Designing a nanobody against a Campylobacterales chemotaxis protein

This site poses a problem of mixed chemistry. Its largely helical surface sets oily methionine, leucine and phenylalanine side chains among acids and amides, so a binder must cover the greasy patches without stripping water from polar groups it cannot pair. The target is a methyl-accepting chemotaxis protein from Campylobacterales, possibly just one domain of it, and the binder is a nanobody. All structures and binding effects here are computed, not measured.

Target sequence: MVILKCVDELLTHIKSVEENVIKLSNDSLMNMSTFMEENSLEIDDKLSSAFQYQDIITQQLSATIEAIDSMKSSMNRFTTSYESDESLTEQSMVKLQEKLTDTLEKAKDKNNRFSGKFSQDSSDDEIEFF

Starting nanobody: EVQLVESGGGLVQPGGSLRLSCAASGGTSDINVLGWFRQAPGKEREFVAAIDWRRGSGAYADSVKGRFTISADNSKNTAYLQMNSLKPEDTAVYYCAKLNSEDGFDWGQGTLVTVSS

Structure prediction before any mutation:
């Protein structure tokens, strides 16, 4: 069960990072809006892309968060079945743990390098879901 | 929390006009920017227009500039999207959206606009 707990912790961390990205992107827009209001600046067409990108960021990351929640639920059901039938081998769990850990570190690296473009790099660092 | 209710969608012929309304309720006075997005079948949701409630100034996507006008009536907590010279490519579900302090936009339920002959 240690490997499945590690996987669950990995998914929780990834979800937390994605929720934080949504919040930071929204905070940026809210701070800009507040600054404009306090300085009597008018909104104009230059903000069209900012509004569009905020919606795209939220849509893409929310979809990924939903997938993460689904995977966590599936793993919890699997863990319950494993505790009833110990057919799973420790070697299979260790291998899964290594793969998920590598995936998490790659996701952390992408998050540190991009200002909200996580989905654009999926072709080089694919994550397989069960 | 803020609740957004759209109305005014319907079927219209090319070249026609519609006016969409978005009534906001239940929130505090923190609504400064309210906008419209739309989503056509099989496409990603896209920005249409936004208005600053206090200044009355608006921002428009290039695809609607000159044809659509966003306005607001602060006494009714309602924003309007006047859509003129409608084209078949304007067919979409139109969503009212309000920028919030937590997680992006609060969304209405959407209102369908169909432009077809």
């Amino acid at each position: 069960m240690v490997i499945l707990k590690c996987v669950d912790e990995l998914l929780t961390h990834i979800k937390s990072v994605e929720e934080n990205v949504i919040k930071l992107s929204n905070d940026s827009l809210m701070n800009m809006s507040t600054f404009m209001e306090e300085n009597s600046l008018e909104i104009d067409d230059k903000l069209s892309s900012a509004f569009q990108y905020q919606d795209i960021i939220t849509q893409q990351l929310s979809a990924t968060i939903e997938a993460i929640d689904s995977m966590k639920s599936s793993m919890n059901r699997f863990t319950t079945s494993y505790e009833s039938d110990e057919s799973l081998t420790e070697q299979s769990m260790v291998k899964l743990q290594e793969k998920l850990t590598d995936t998490l570190e790659k996701a952390k690296d992408k998050n540190n390098r991009f200002s909200g473009k996580f989905s654009q790099d999926s072709s080089d660092d694919e994550i397989e879901f069960f | 929390e803020v609740q957004l209710v759209e109305s005014g969608g319907g079927l219209v012929q090319p070249g026609g006009s519609l006016r969409l309304s978005c009534a906001a309720s239940g929130g505090t006075s923190d609504i400064n920017v309210l906008g419209w997005f739309r989503q056509a079948p099989g496409k990603e949701r896209e920005f249409v227009a936004a208005i600053d409630w206090r200044r009355g100034s608006g921002a428009y996507a290039d695809s609607v500039k000159g044809r659509f006008t966003i306005s607001a009536d602060n006494s009714k907590n309602t924003a309007y999207l006047q859509m003129n010279s409608l084209k078949p490519e304007d067919t979409a579900v139109y969503y009212c959206a309000k920028l919030n302090s937590e997680d992006g936009f609060d969304w209405g339920q959407g209102t369908l606009v169909t432009v077809s002959s």

Numbering runs sequentially along each chain rather than by an antibody scheme. CDR1, CDR2 and CDR3 are the nanobody's binding loops, and residues belong to the nanobody unless marked as the target's. Each round alters the parent, meaning the best design so far, and is judged against it.

1. What would you expect Val33Ile/Asp103Leu to do to binding, if anything? Prediction: probably weaken it. In the parent, CDR1's Val33 rests against target Phe51, while CDR3's Asp103 only grazes target Ile22, Asn26 and Thr58. The variant cannot be placed reliably, so its contacts are unknown. The longer isoleucine may crowd the target's ring, but either change could be responsible. The parent stays.

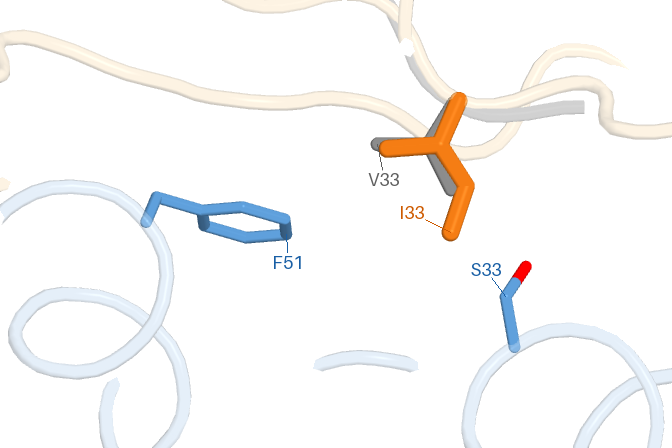
Val33Ile laid onto the parent's pose near target Ser33 and Phe51, with the old side chain gray, the new one orange and target residues blue. Throughout, dashed lines are the polar contacts of just the one model drawn; a bond that most other predictions lack is treated as absent in the text.

2. What is your call on Asp52Tyr/Arg54Phe/Ser101Gln: keep, cut or indifferent? Prediction: cut; binding worsens. In CDR2, Asp52 lies against target Ile43 and Arg54 forms a salt bridge with target Glu37; in CDR3, Ser101 makes a backbone hydrogen bond with target Asn26. Phenylalanine cannot pair with an acid, but with no trustworthy pose, the loss cannot be traced to that change.

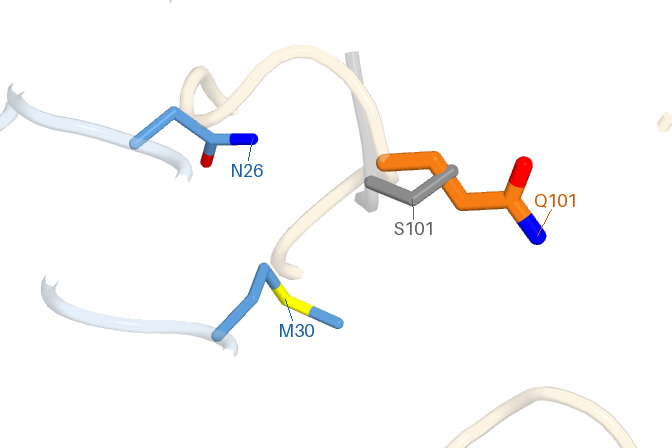
Ser101Gln laid onto the parent's pose near target Asn26 and Met30.

3. How should Arg54Ser/Glu102Thr bind relative to the parent? Prediction: likely about the same. Serine gives up the salt bridge and only brushes target Glu37. At CDR3 position 102, threonine stays as marginal to target Lys23 and Asn26 as glutamate was. The bridge therefore seems dispensable, perhaps because water competes for its charges, unless the second change masks a cost. The parent is retained.

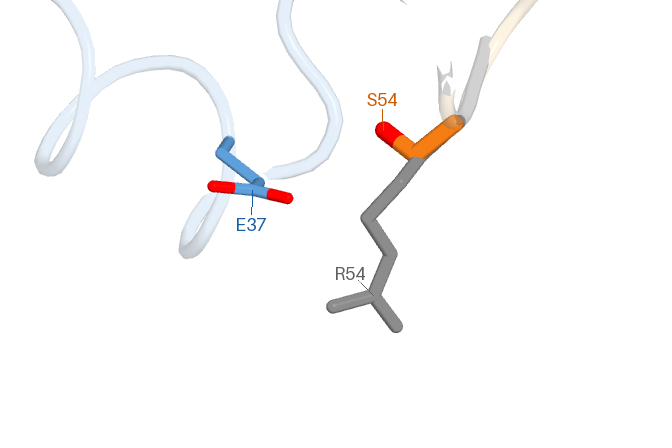
Arg54Ser beside target Glu37, with the parent laid onto the new pose.

4. Is Ser57Thr/Gly58Lys likely to hurt the interaction? Prediction: yes, it likely does. CDR2's Ser57 sits against target Glu42 and hydrogen bonds to the backbone of target Ile43, while Gly58 skims target residues 43 to 45. No dependable pose emerges. Lysine might seem suited to this acidic stretch, but both changes add bulk where there may be little room, and both are dropped.

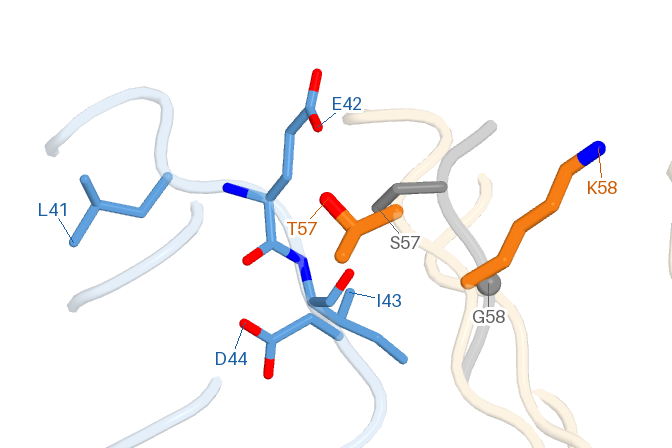
Ser57Thr/Gly58Lys laid onto the parent's pose near target Leu41, Glu42, Ile43 and Asp44.

5. Does Ala50Tyr/Asp103Thr/Phe105Val cost anything in binding? Prediction: yes, some binding is lost. Ala50 in CDR2 and Phe105 in CDR3 both meet target Phe51, the latter also reaching target Gln54, while Asp103 is peripheral. The variant's placement is uncertain. Tyrosine could overfill one space while valine leaves the other underfilled. The parent stands.

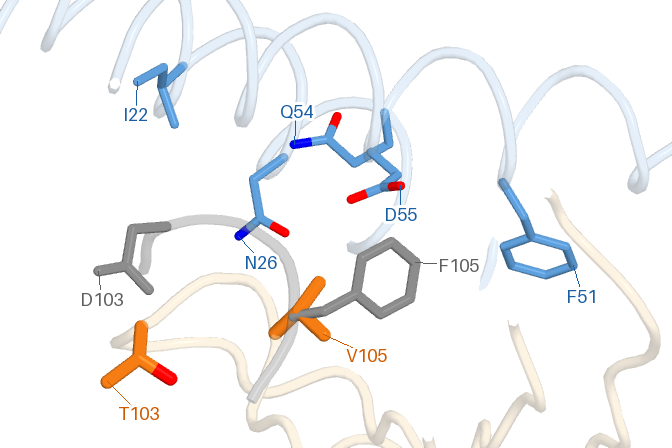
Phe105Val and Asp103Thr laid onto the parent's pose near target Ile22, Asn26, Phe51, Gln54 and Asp55.

6. What would you expect from Arg54Leu/Asp103Pro? Prediction: probably weaker binding. Leucine cannot keep the salt bridge to target Glu37, though round 3 suggests that alone matters little. Proline could constrain CDR3 where it passes target Ile22 and Asn26. No convincing pose is available to settle the cause, and the pair is discarded.

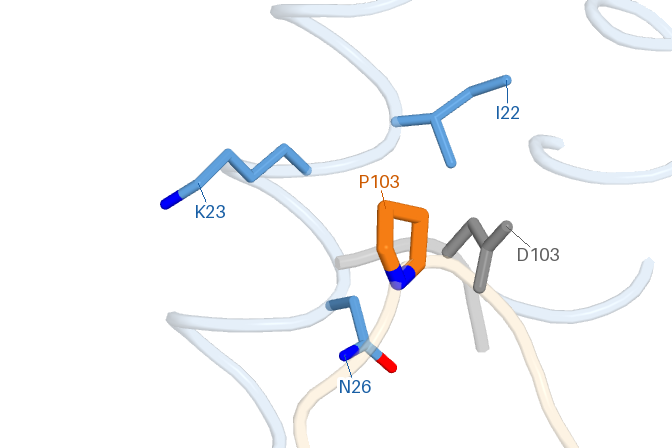
Asp103Pro near target Ile22, Lys23 and Asn26.

7. Keep, cut or indifferent on Asp52Phe/Phe105Tyr? Prediction: keep; binding improves. Where Asp52 met only target Ile43, phenylalanine spreads across target Ser33, Met36, Glu37 and Ile43, and it removes a negative charge from an acidic neighborhood. Tyr105 hydrogen bonds to the backbone of target Phe51, plausibly through its added hydroxyl, and lies along target Gln54 and Asp55. Elsewhere, Asn32 gains a hydrogen bond to target Thr34, while Tyr60 loses its bond to target Asp45 and Asp62 comes close to that like charge. The two changes share the credit and enter the new parent.

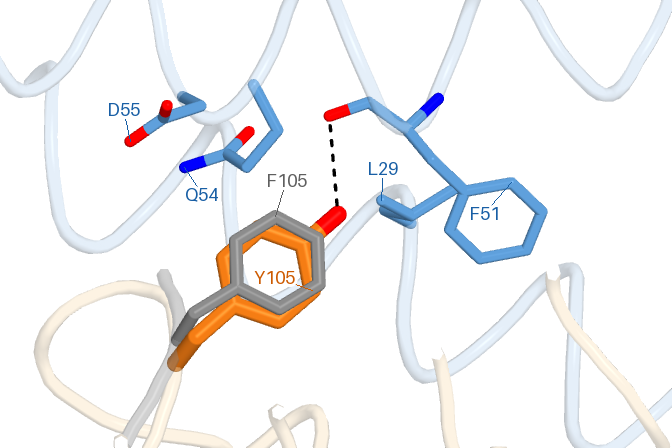
Phe105Tyr among target Leu29, Phe51, Gln54 and Asp55.

8. How should Phe52His/Arg55Asn/Tyr105Ile compare with the parent? Prediction: binding is likely much impaired. Both newly gained rings are replaced, along with CDR2's Arg55, which leans on target Ser40 and hydrogen bonds to the backbone of target Leu41. The new contacts cannot be established, but histidine is more polar than phenylalanine, asparagine lacks arginine's reach, and isoleucine has no hydroxyl. None is kept.

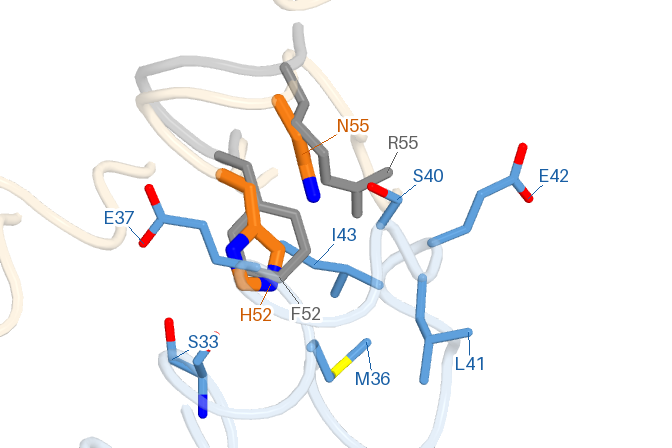
Phe52His/Arg55Asn near target Ser33, Met36, Glu37, Ser40, Leu41 and Ile43.

9. Would Leu99Phe/Tyr105Arg hurt the interaction? Prediction: yes, it likely would. CDR3's Leu99 nestles against target Leu29 and Met30, where a rigid ring may fit less well. Arginine could in principle pair with target Asp55, but it sacrifices the aromatic ring of Tyr105. The variant finds no well-defined position, leaving these explanations tentative, and the parent stays.

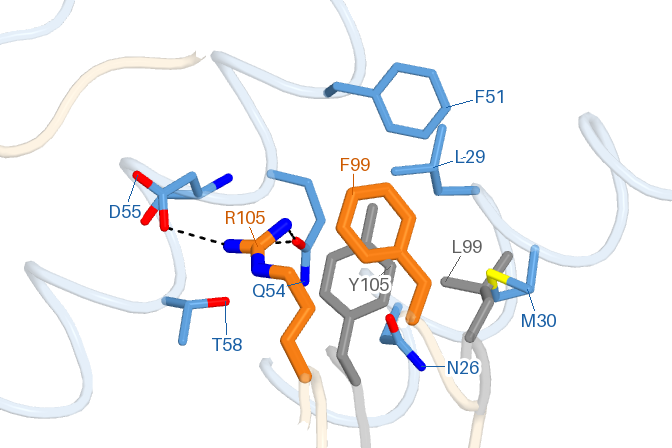
Leu99Phe/Tyr105Arg near target Leu29, Met30, Phe51, Gln54 and Asp55.

10. Is there a binding cost to Asn32Lys/Leu99Gly/Asn100Arg? Prediction: yes, a large one. In the parent, CDR1's Asn32 hydrogen bonds to target Thr34, and CDR3's Asn100 makes a backbone bond with target Asn26. Glycine removes the side chain covering target Leu29 and Met30, and two long cations arrive nearby. With the pose unresolved, their separate effects are unknown. All are dropped.

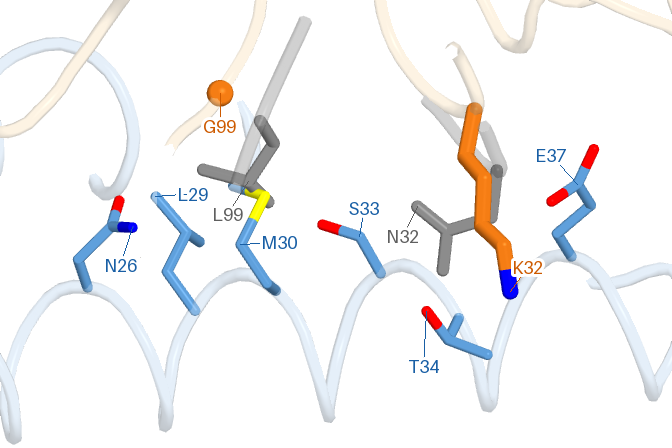
Asn32Lys and Leu99Gly near target Leu29, Met30, Thr34 and Glu37.

11. What should Ser101Ile/Gly104Asp do to the strength of binding? Prediction: probably weaken it greatly. Ser101 now only skirts target Asn26, Asp27 and Met30, while CDR3's Gly104 makes a backbone hydrogen bond with target Asn26. The model offers no secure placement. Any side chain at 104 might distort the loop, and an acid is a doubtful addition to this acid-rich face. The parent remains.

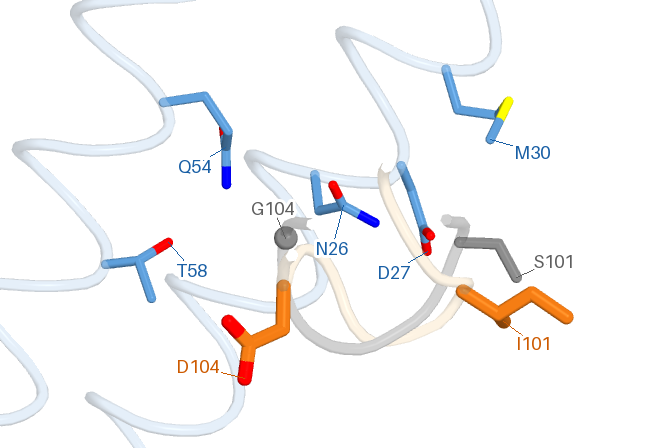
Ser101Ile/Gly104Asp laid onto the parent's pose near target Asn26, Asp27, Met30 and Gln54.

12. What is your call on Arg55Leu/Ser57Thr/Ser101Asn? Prediction: cut; binding worsens. Leucine's side chain cannot hydrogen bond to the backbone of target Leu41 as arginine's can, and threonine's extra methyl may disturb the bond between Ser57 and target Glu42. Position 101 has only slight contact to lose. These remain inferences, since the variant's pose is unreliable.

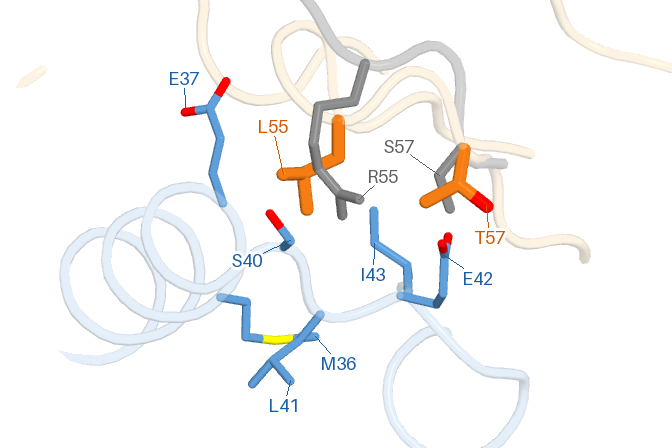
Arg55Leu and Ser57Thr laid onto the parent's pose near target Ser40, Leu41, Glu42 and Ile43.

13. Where should Arg55Ile/Ser57Thr/Tyr105Gly stand relative to the parent? Prediction: likely far below it in binding. The CDR2 changes again threaten the hydrogen bonds to target Leu41 and Glu42, and glycine deletes the ring beside target Gln54 and Asp55. No credible pose results. Losing that ring could explain the steeper fall than in round 12, although the variants differ elsewhere too. The parent is unchanged.

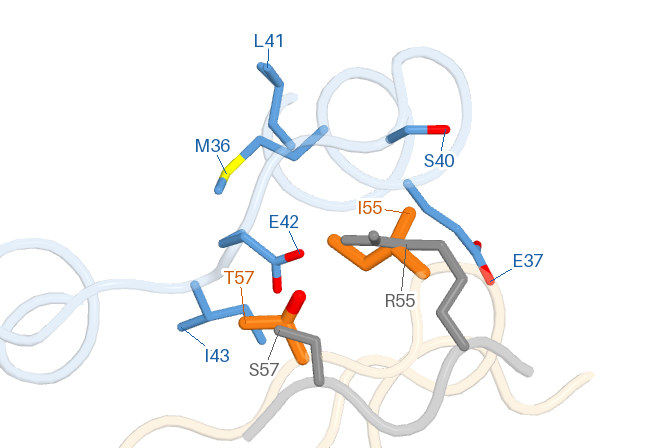
Arg55Ile and Ser57Thr laid onto the parent's pose near target Ser40, Leu41, Glu42 and Ile43.

14. Is Asn32His/Ser101Met/Glu102Gly likely to harm the interaction? Prediction: no, it should help. His32 trades the hydrogen bond to target Thr34 for one to target Glu37 and settles against target Met30. Met101 lies along target Asp27, Met30 and Asn31, where serine made little contact; its long, flexible, nonpolar chain may fit better than the glutamine, isoleucine and asparagine tried in other combinations. Gly102 sheds a nearly idle acid and makes a backbone hydrogen bond with target Asp27, though Gly104 loses its bond to target Asn26. All three changes go forward together.

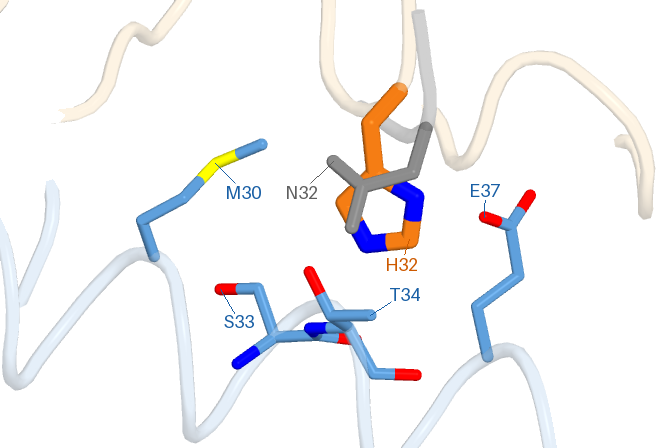
Asn32His among target Met30, Ser33, Thr34 and Glu37.

15. Does Arg54Tyr/Gly104Thr cost any binding? Prediction: yes, a great deal. The parent's Arg54 rests on target Glu37 with a backbone hydrogen bond, while Gly104 now hardly reaches target Asn26. These modest contacts do not explain the size of the loss, and the variant's own are undetermined. As in round 11, the loop may need glycine's flexibility, or bulk at 54 may be unwelcome. Neither change is kept.

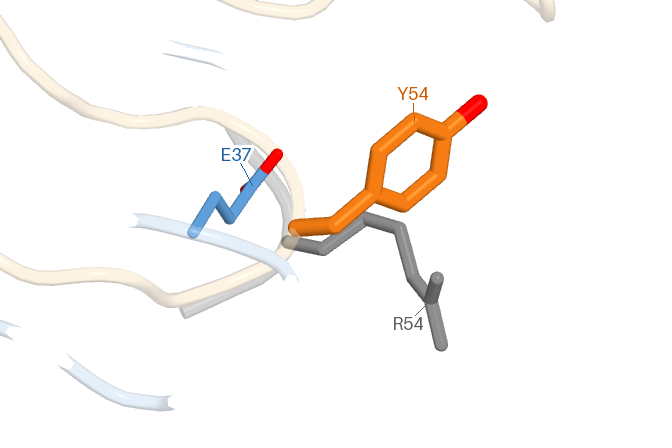
Arg54Tyr laid onto the parent's pose beside target Glu37.

16. What would you expect Asn100Gly/Asp103Tyr to do to binding? Prediction: probably strengthen it. Both old residues have only glancing contact around target Asn26. Gly100 restores a backbone hydrogen bond with that residue, and Tyr103 extends onto target Glu19 and Lys23. Its ring may reach surface that leucine, threonine and proline could not, though none was tried alone. Leu99 gains target Phe51 as Phe47 lets go of it, His32 exchanges contact with target Met30 for a hydrogen bond to target Ser33, and Phe52 leaves that serine. This becomes the parent.

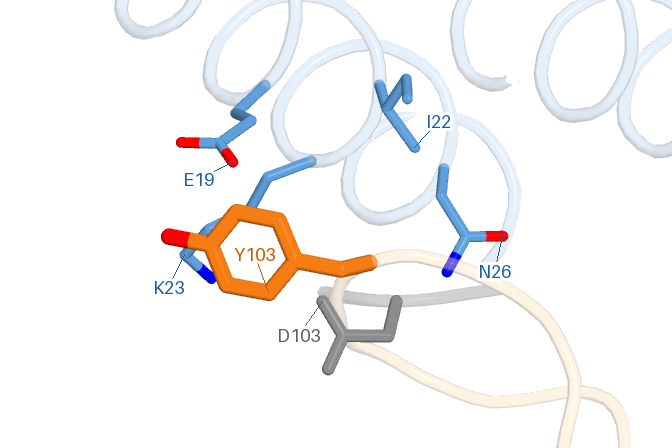
Asp103Tyr near target Glu19, Ile22, Lys23 and Asn26.

17. Keep, cut or indifferent on Arg54Tyr/Ala59Ile/Tyr105Ser? Prediction: cut; binding worsens sharply. Arg54 is by now marginal to target Glu37, but CDR2's Ala59 sits against target Ile43, where isoleucine may be too large. Serine keeps a hydroxyl at 105, yet is probably too short to bond to target Phe51 or cover target Gln54 and Asp55. No firm pose confirms either idea.

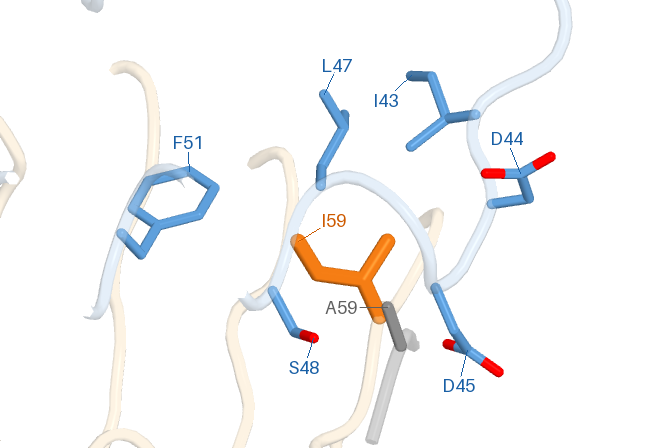
Ala59Ile near target Ile43, Asp44, Asp45, Leu47, Ser48 and Phe51.

18. How should Ala59Val/Gly100Leu bind relative to the parent? Prediction: likely less well. Val59 meets target Asp45, Leu47 and Ser48 instead of target Ile43. Leu100 loses the backbone hydrogen bond to target Asn26 and scarcely engages the surface. Gly102 also loses that partner, and Met101 slips off target Asn31. Some contacts return, including Phe47 with target Phe51, but they apparently do not offset the looser CDR3. The parent stays.

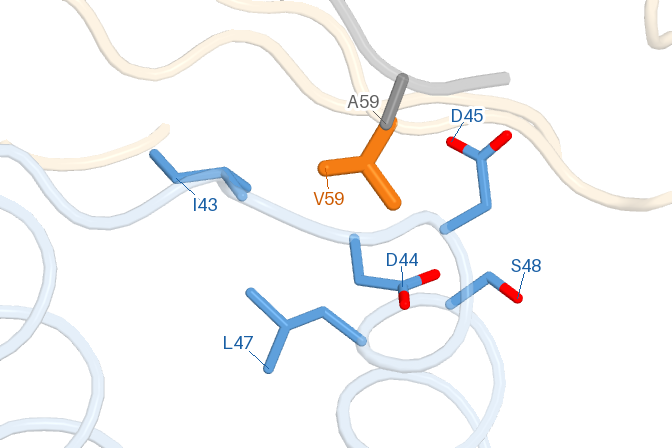
Ala59Val near target Ile43, Asp44, Asp45, Leu47 and Ser48.

The best design overall comes from round 16 and carries Asn32His/Asp52Phe/Asn100Gly/Ser101Met/Glu102Gly/Asp103Tyr/Phe105Tyr. It is predicted to bind far better than the starting nanobody, with moderate confidence in the modelled interface.

Final nanobody: EVQLVESGGGLVQPGGSLRLSCAASGGTSDIHVLGWFRQAPGKEREFVAAIFWRRGSGAYADSVKGRFTISADNSKNTAYLQMNSLKPEDTAVYYCAKLGMGYGYDWGQGTLVTVSS

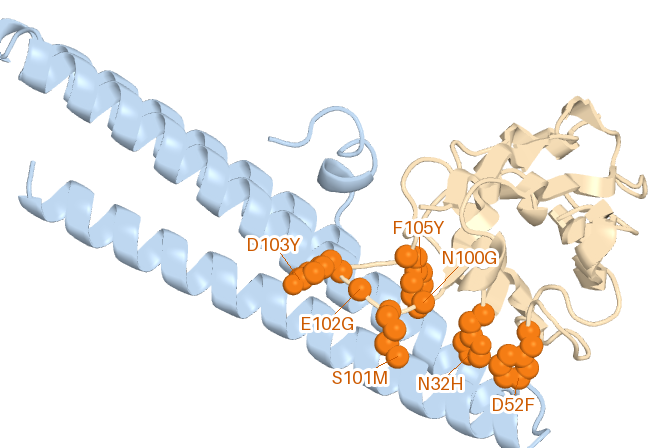
The whole final complex, with the target pale blue, the nanobody pale orange and side chains that differ from the start as orange spheres.

What does this target want from a binder? The predictions favor nonpolar cover for target Phe51 and Met30, supplied by Val33, Ala50, Leu99 and Met101. They favor rings at particular places: Phe52 over target Ile43, Tyr103 against target Glu19 and Lys23, and Tyr105 along target Gln54 and Asp55, bonding to the backbone of target Phe51. Glycines at 100 and 102 appear to let the CDR3 backbone pair with target Asn26 and Asp27. Around these, His32 hydrogen bonds to target Ser33 and Glu37, while Arg55 and the framework's Arg45 and Lys65 form salt bridges with target Glu42, Asp55 and Asp45, respectively.

The predictions disfavor variants that lose the ring at 105, replace Arg55 or Leu99, add a side chain at Gly58 or Gly104, or enlarge Val33, Ala50, Ser57 or Ala59. Position 54 seems to tolerate serine, whereas bulky uncharged residues there appear only in variants predicted to bind worse. Since every change comes with at least one other, these preferences are firmer for the combinations than for any single residue.